# Side-chain replacements in a minibinder against an NtrC family response regulator

The target was a DNA-binding NtrC family response regulator from Alphaproteobacteria.

Target sequence: MMIDGKRILVVEDEFIVAAMLCDTLEDNGAVPLGPVGRVAEGLTVIAQGGIDAAVLDWNLAGEPGTPLAEALAERGIPFVIATGYGSVEAPFADRPILGKPYISANLIEKLSALF

Starting binder sequence: PTPRFREKHRQLWALDQRARRGELSPKELAFFNWLSGLLFERVRNHYPDIARQLGPARDFDKLGRILAQQ

The two are predicted to dock like this:
């Protein structure tokens, strides 16, 4: 598995979605970090280091995901953006997008492509 | 089953109760159906004894009863 052993930060404010992301990652041998549901908490975890990639929910309880995307990009950490609505604006419009609702296979495909 | 799975079941069971009462918006219902599918898929793939007892239906109450016996 391309993601086996990878430390993957899960940024998602909905418990059930975050739990399913963590389950899917673990099923594929990855190590989920977090999950975190708020921008400030996410920035703290990013600053601690040790992250190979992230799944970033673009709308965290009404907060834009932009500050987290900026922090990840600054550190060269690749990420997939999960979104239910709206568009992802520049400069992050070129990141892999995972539209909600998604299936586990598409999540793993997008994450694997980052490595 | 893990604590994470038991909590997912509990939260989706609460949404199932609301769905049965007609209290979910179309968006909430789509969300519920998506996550319910993943929950029962996980039962089938990771908990074969539970899956056998549960059968093919997405029965949150029956799943809860089986989980309580564990």
């Amino acid at each position: 598995m391309m993601i086996d052993g990878k430390r993957i930060l899960v940024v998602e404010d909905e418990f059930i979605v975050a739990a399913m992301l963590c389950d899917t990652l673990e099923d594929n041998g990855a190590v989920p970090l977090g999950p975190v549901g708020r921008v400030a908490e996410g920035l703290t975890v990013i600053a601690q280091g040790g992250i190979d990639a992230a799944v970033l929910d673009w709308n965290l309880a009404g907060e834009p995901g932009t500050p987290l995307a900026e922090a990840l990009a600054e550190r060269g950490i690749p990420f997939v953006i999960a979104t239910g609505y709206g568009s992802v604006e520049a400069p992050f419009a070129d990141r892999p997008i995972l539209g909600k609702p998604y299936i586990s296979a598409n999540l793993i495909e997008k994450l694997s492509a980052l490595f | 089953p893990t604590p994470r799975f038991r909590e997912k079941h509990r939260q989706l069971w609460a949404l199932d109760q609301r769905a049965r009462r007609g209290e979910l918006s179309p968006k909430e219902l789509a969300f519920f159906n998506w996550l319910s599918g993943l929950l029962f898929e996980r039962v089938r793939n990771h908990y074969p004894d539970i899956a056998r007892q549960l059968g093919p239906a997405r029965d949150f109450d029956k799943l809860g009863r089986i989980l309580a016996q564990q």

All structures and binding changes described here were predicted by computation, not observed in experiments.

## L12V

The starting binder served as the first template, the best design so far against which each variant was compared. Its L12, which lay in helix 1 against target I16, was replaced with valine. The variant was predicted to bind more weakly than the template. No reliable bound structure emerged, but the shorter, β-branched side chain may have reached I16 poorly.

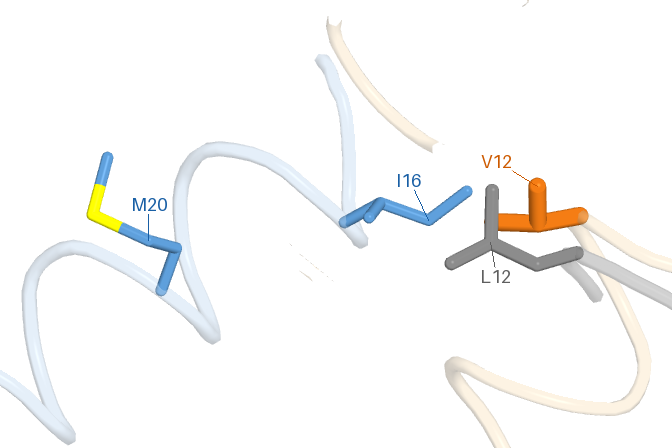
L12V near target I16 and M20, with the old side chain in gray, the new one in orange and target residues in blue. These views use one predicted model apiece and draw its polar contacts as dashes; a bond that most other predictions lack is treated as absent in the text.

## R4H

Histidine replaced binder R4, a helix 1 residue that rested on target A19 and formed salt bridges with target D23 and E26. The computed verdict was greatly reduced binding. The complex could not be modelled with confidence. Histidine, short and mostly uncharged, probably could not maintain the salt bridges.

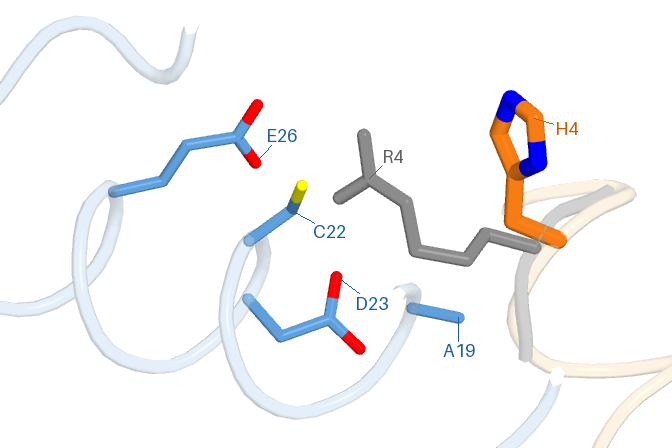
R4H beside target A19, C22, D23 and E26.

## L12W

Binder L12, the neighbor of target I16, was changed to tryptophan. This produced much weaker predicted binding, and the binder's placement was uncertain. Since a smaller and a larger side chain had both lost ground, the site seemed to require something close to leucine's size and shape.

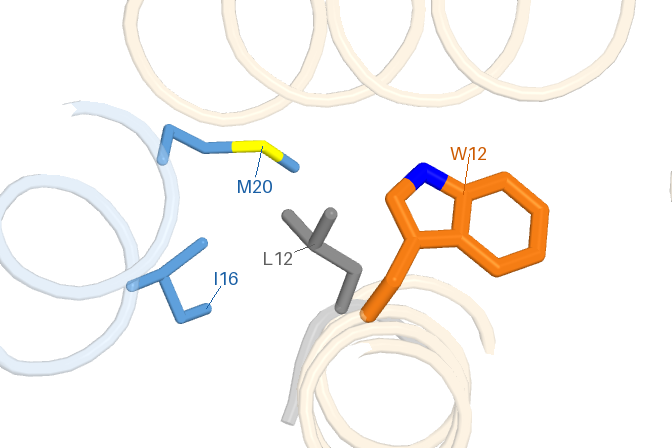
L12W with target I16 and M20.

## R4L

Leucine took the place of binder R4, which had engaged target A19, D23 and E26. The target was expected to find this design a looser partner, though the loss was less severe than with histidine. No dependable geometry was obtained. Leucine might have preserved some nonpolar contact, but it had no charge to offer the acidic residues.

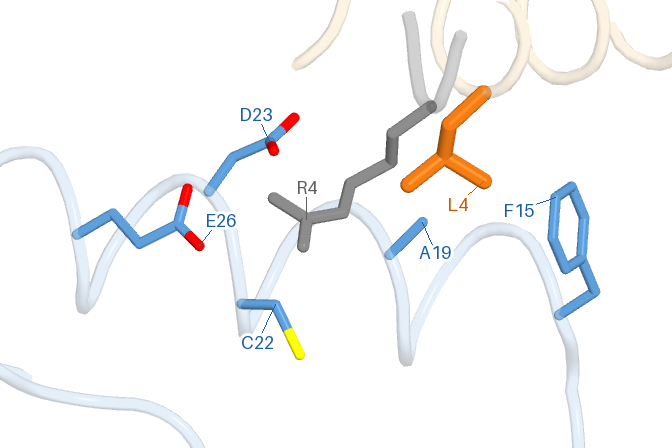
R4L among target F15, A19, C22, D23 and E26.

## L38F

In helix 2, binder L38 lay against target M20 and was replaced with phenylalanine. Variant and template were predicted to bind about equally, so leucine stayed. The ring retained M20 and also reached target Y102 and I103, which suggested that covering more surface here was of little value in itself.

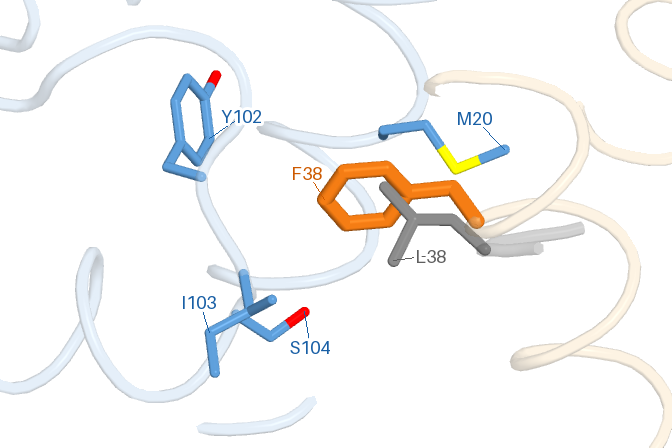
L38F with target M20, Y102, I103 and S104.

## L35A

Binder L35, which touched target I16 and V17 from helix 2, was trimmed to alanine. The modelled verdict was essentially unchanged binding, and the template was kept. Alanine only grazed I16, but binder F31 now met that residue and may have made up for the loss.

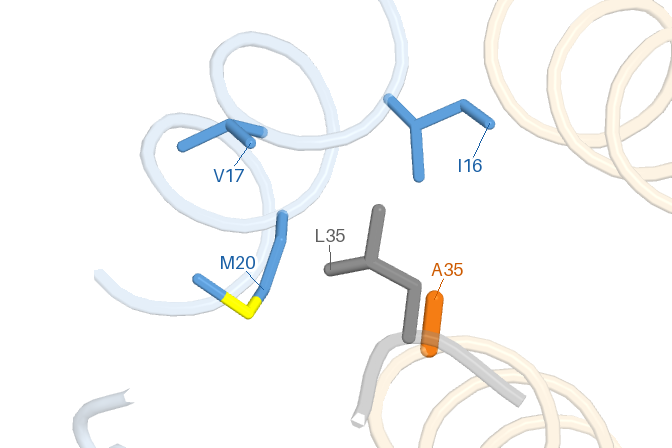
L35A facing target I16, V17 and M20.

## L35I and L38W

This design put isoleucine at binder L35, next to target I16 and V17, and tryptophan at binder L38, next to target M20. The pair left predicted binding about the same and was not adopted.

Isoleucine held only I16, while tryptophan spread across target M20, L21 and Y102 and hydrogen-bonded to target T24. Binder F31 also gained contact with target I16, and binder E41 a hydrogen bond to target S104. Again a broader interface brought no evident benefit, although opposing effects could have cancelled.

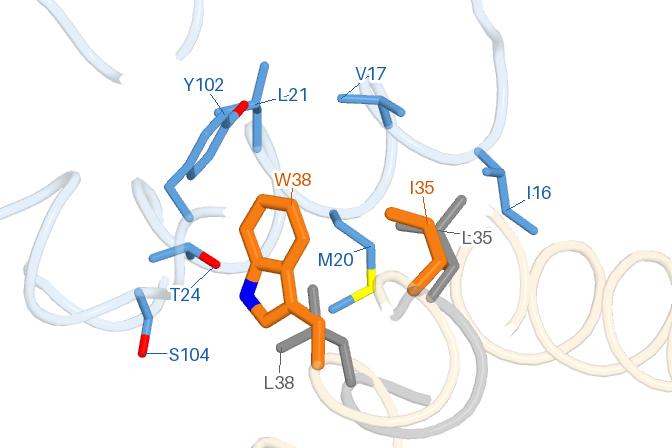
L35I and L38W with target I16, V17, M20, L21, T24, Y102 and S104.

## K8G and Q11T

In helix 1, glycine replaced binder K8, which lay over target A19 and M20 and paired with target D23. Threonine replaced binder Q11, which touched target F15 and I16. The result was predicted to be a looser partner, with no trustworthy bound arrangement. Lost side-chain contacts and a less stable helix were both plausible causes, and neither replacement could be singled out.

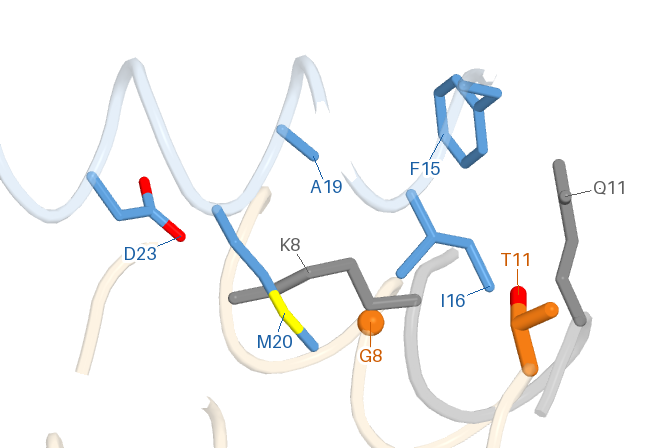
K8G and Q11T near target F15, I16, A19, M20 and D23.

## K8M

Binder K8, with its contacts to target A19 and M20 and its salt bridge to D23, was next changed to methionine alone. The variant was predicted to bind far more tightly and became the template. Methionine gave up the salt bridge but stayed on A19 and M20. These nonpolar residues probably suited a flexible, uncharged side chain, which avoided the cost of drawing a charge partly out of water.

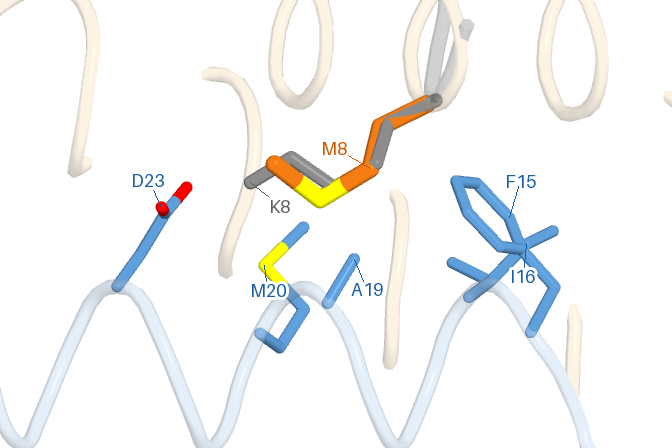
K8M with target F15, I16, A19, M20 and D23.

## A30I and L38I

Isoleucine was placed in helix 2 at both binder A30, which had no persistent target contact, and binder L38, which touched target M20. The computed verdict was improved binding, and both replacements were carried forward.

Binder I30 reached target P101, binder I38 remained on M20, and binder W34 also settled against M20. The gain may have come from this added nonpolar packing, but it could not be assigned to either replacement.

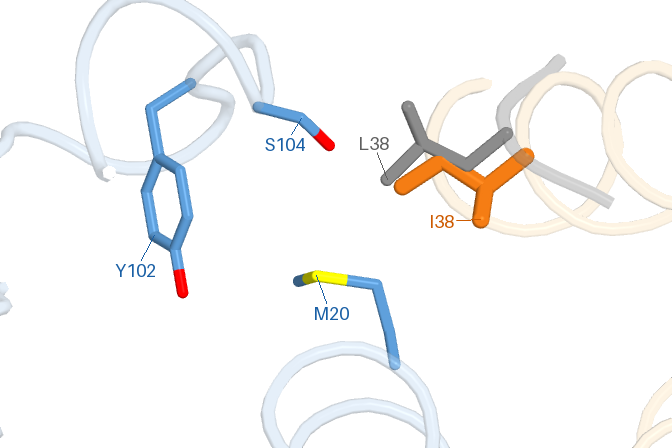
L38I beside target M20, Y102 and S104.

## F31T

In the new template, binder F31 of helix 2 lay against target E14, I16 and V17. Replacing it with threonine left predicted binding roughly unaltered, and the template stood. Threonine made no lasting contact with the target, implying that the ring had contributed little overall.

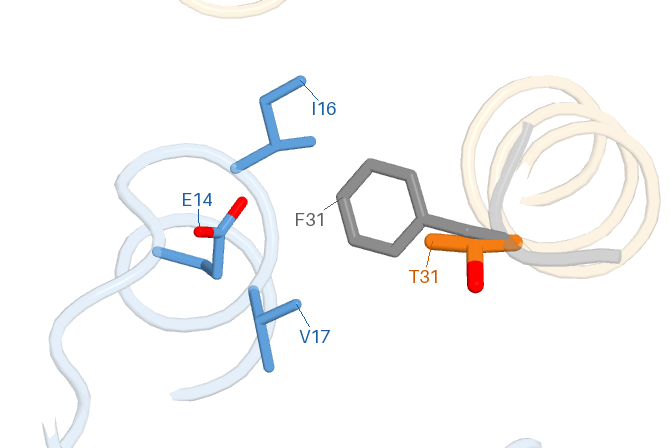
F31T near target E14, I16 and V17.

## F31E

Glutamate then replaced the same binder phenylalanine beside target E14, I16 and V17. The target was expected to find this variant a tighter partner, and it became the template. The contacts did not explain the gain: the ring's packing was gone, and binder E31 sat near target E14, whose like charge would ordinarily repel it.

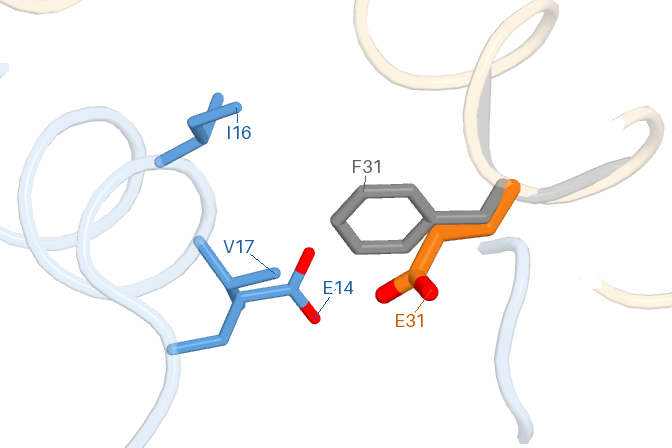
F31E with target E14, I16 and V17.

## E31R

Binder E31, close to target E14, was changed to arginine, reversing its charge. The variant was predicted to bind more weakly, so glutamate was retained. Arginine formed a salt bridge with E14 but also approached the positive target K100. A dominant influence of K100 would fit the preference for glutamate over both neutral and positive residues, although this remained conjecture.

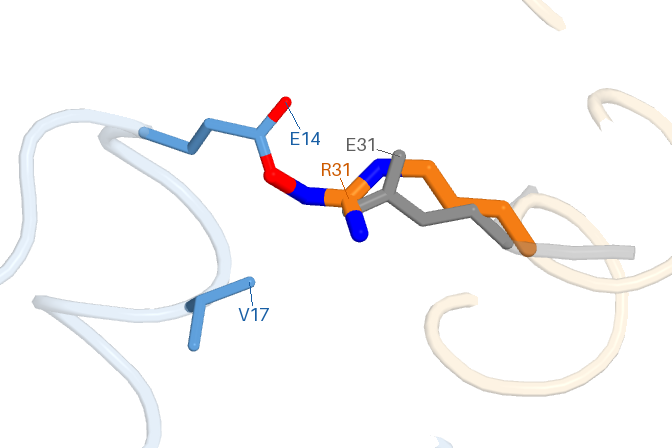
E31R beside target E14 and V17.

## R4K and R42S

Lysine replaced binder R4, which now touched target A19 and C22 and bridged to D23 and E26. Serine replaced binder R42 of helix 2, which lay along target D23 and formed salt bridges with it and D27. The predicted verdict was sharply reduced binding.

Lysine kept A19 and D23 but lost C22 and E26, and serine scarcely reached D23. Packing also shifted elsewhere. Binder Q11, W34 and L35 lost target I16, M20 and V17, respectively, while binder M8, L35 and I38 gained target F15, E14 and I16. The missing salt bridges were a likely cause, though each replacement's share was unknown.

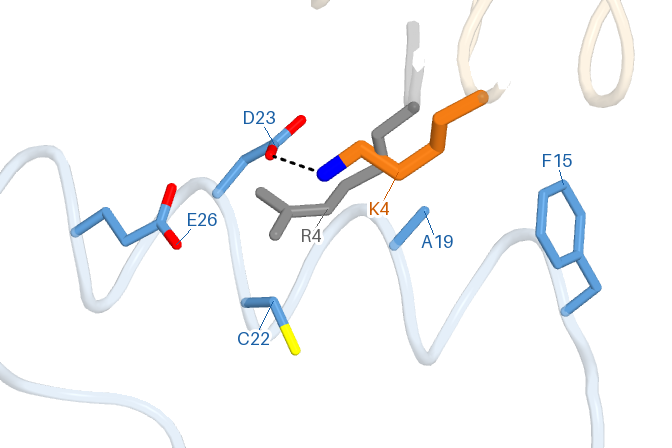
R4K among target F15, A19, C22, D23 and E26.

## R42L

Binder R42, the partner of target D23 and D27, was replaced on its own with leucine. This produced much weaker computed binding. Leucine merely brushed D23, and binder Q11, W34 and L35 lost the same contacts as in the preceding design. The arginine's salt bridges therefore appeared to help seat the wider interface.

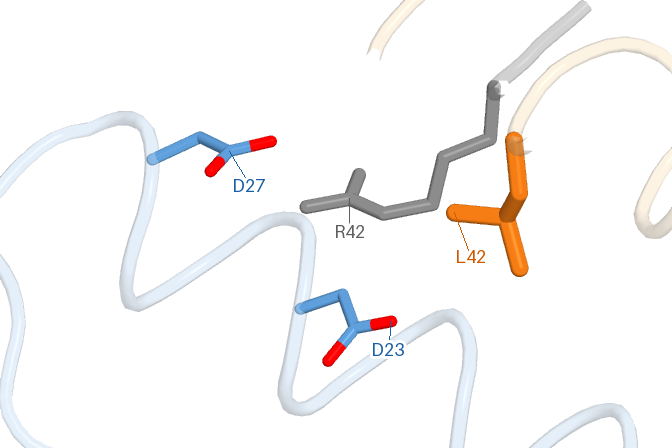
R42L facing target D23 and D27.

## E31I and L35V

Isoleucine replaced binder E31, near target E14, and valine replaced binder L35, on target I16 and V17. The design was modelled as a looser partner and was set aside. Isoleucine touched E14 and I16, while valine kept leucine's contacts and added target M20, so the contacts offered no clear explanation. Losing glutamate may have mattered, but valine's effect was not isolated.

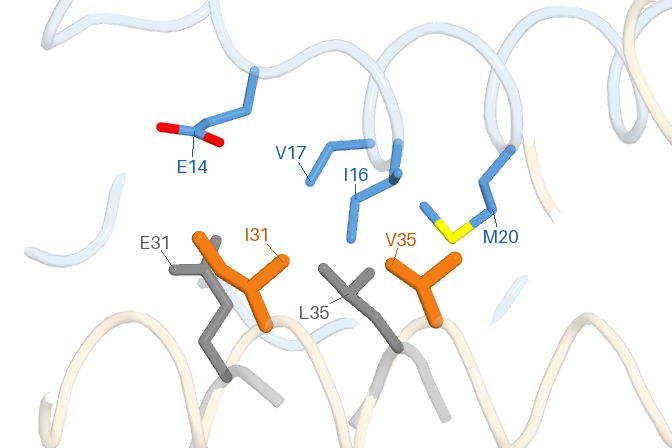
E31I and L35V with target E14, I16, V17 and M20.

## P3E and M8Q

In helix 1, glutamate replaced binder P3, which had no stable target contact, and glutamine replaced binder M8, which now rested on target A19. The variant was predicted to bind far more weakly than the template. Glutamate found no steady partner, and glutamine still touched A19. A penalty for polarity at position 8 would agree with K8M, although P3E could also have contributed.

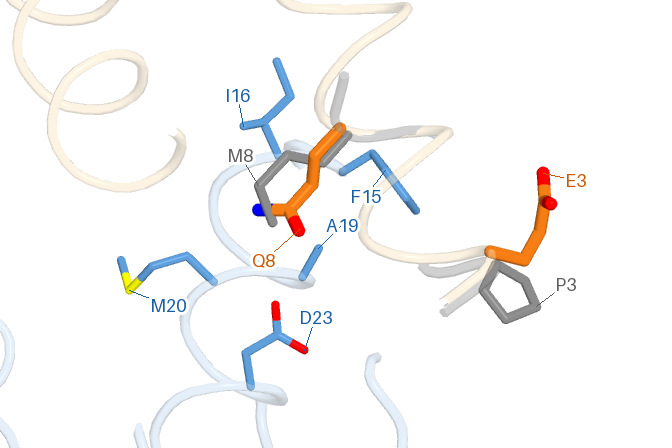
P3E and M8Q shown with target F15, I16, A19, M20 and D23.

## I38V

Binder I38, in contact with target M20, was shortened to valine. The computed verdict was improved binding, and the replacement was kept. Valine still touched M20, so the contacts alone gave no reason. A compact side chain may simply have fitted more comfortably at a site where extra bulk had earned nothing.

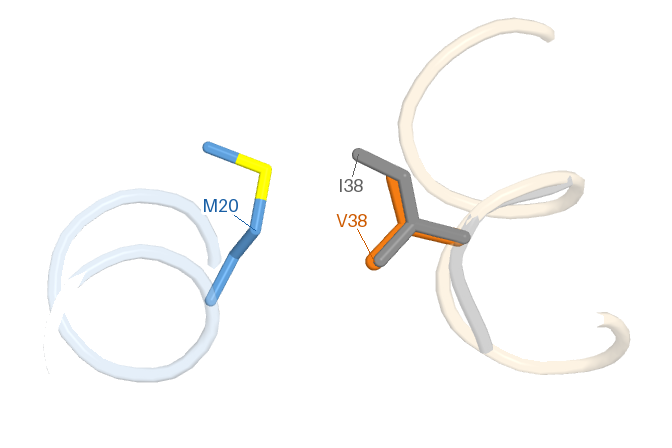
I38V next to target M20.

## The design combining K8M, A30I, F31E and L38V

The best design of the series carried these four replacements. It was predicted to bind far more tightly than the starting binder, and its interface was modelled with confidence.

Final binder sequence: PTPRFREMHRQLWALDQRARRGELSPKELIEFNWLSGVLFERVRNHYPDIARQLGPARDFDKLGRILAQQ

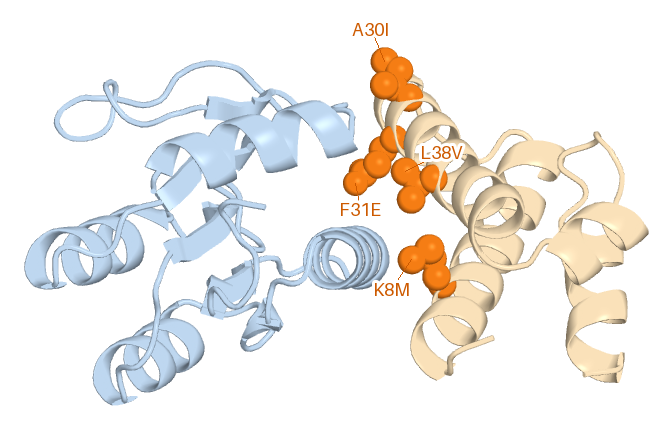
The final complex, with the target in pale blue, the binder in pale orange and side chains that differ from the start as orange spheres.

## What the predictions favored

The predictions favored arginines at binder positions 4 and 42, facing the acidic target residues D23, E26 and D27. Beside them, the target's nonpolar surface was best matched by hydrophobic side chains of moderate size: methionine at binder position 8 on A19, leucine at 12 on I16, and valine at 38 on M20. Position 35 retained leucine but tolerated alanine. Position 31 did best with glutamate, for reasons the contacts left unclear, and binder I30 made no steady contact in the final complex.

Binder W34 lay against target M20, K100, P101 and Y102 and hydrogen-bonded to the Y102 backbone. Binder E7 and Q11 met target F15, and binder H46 hydrogen-bonded to target D27. None of these was varied alone, so their importance remained untested.

The changes to avoid, according to the predictions, were removing either arginine, shrinking or enlarging L12, placing a positive charge at position 31, and probably making position 8 polar. Aromatic bulk at position 38 added contacts without improving predicted binding.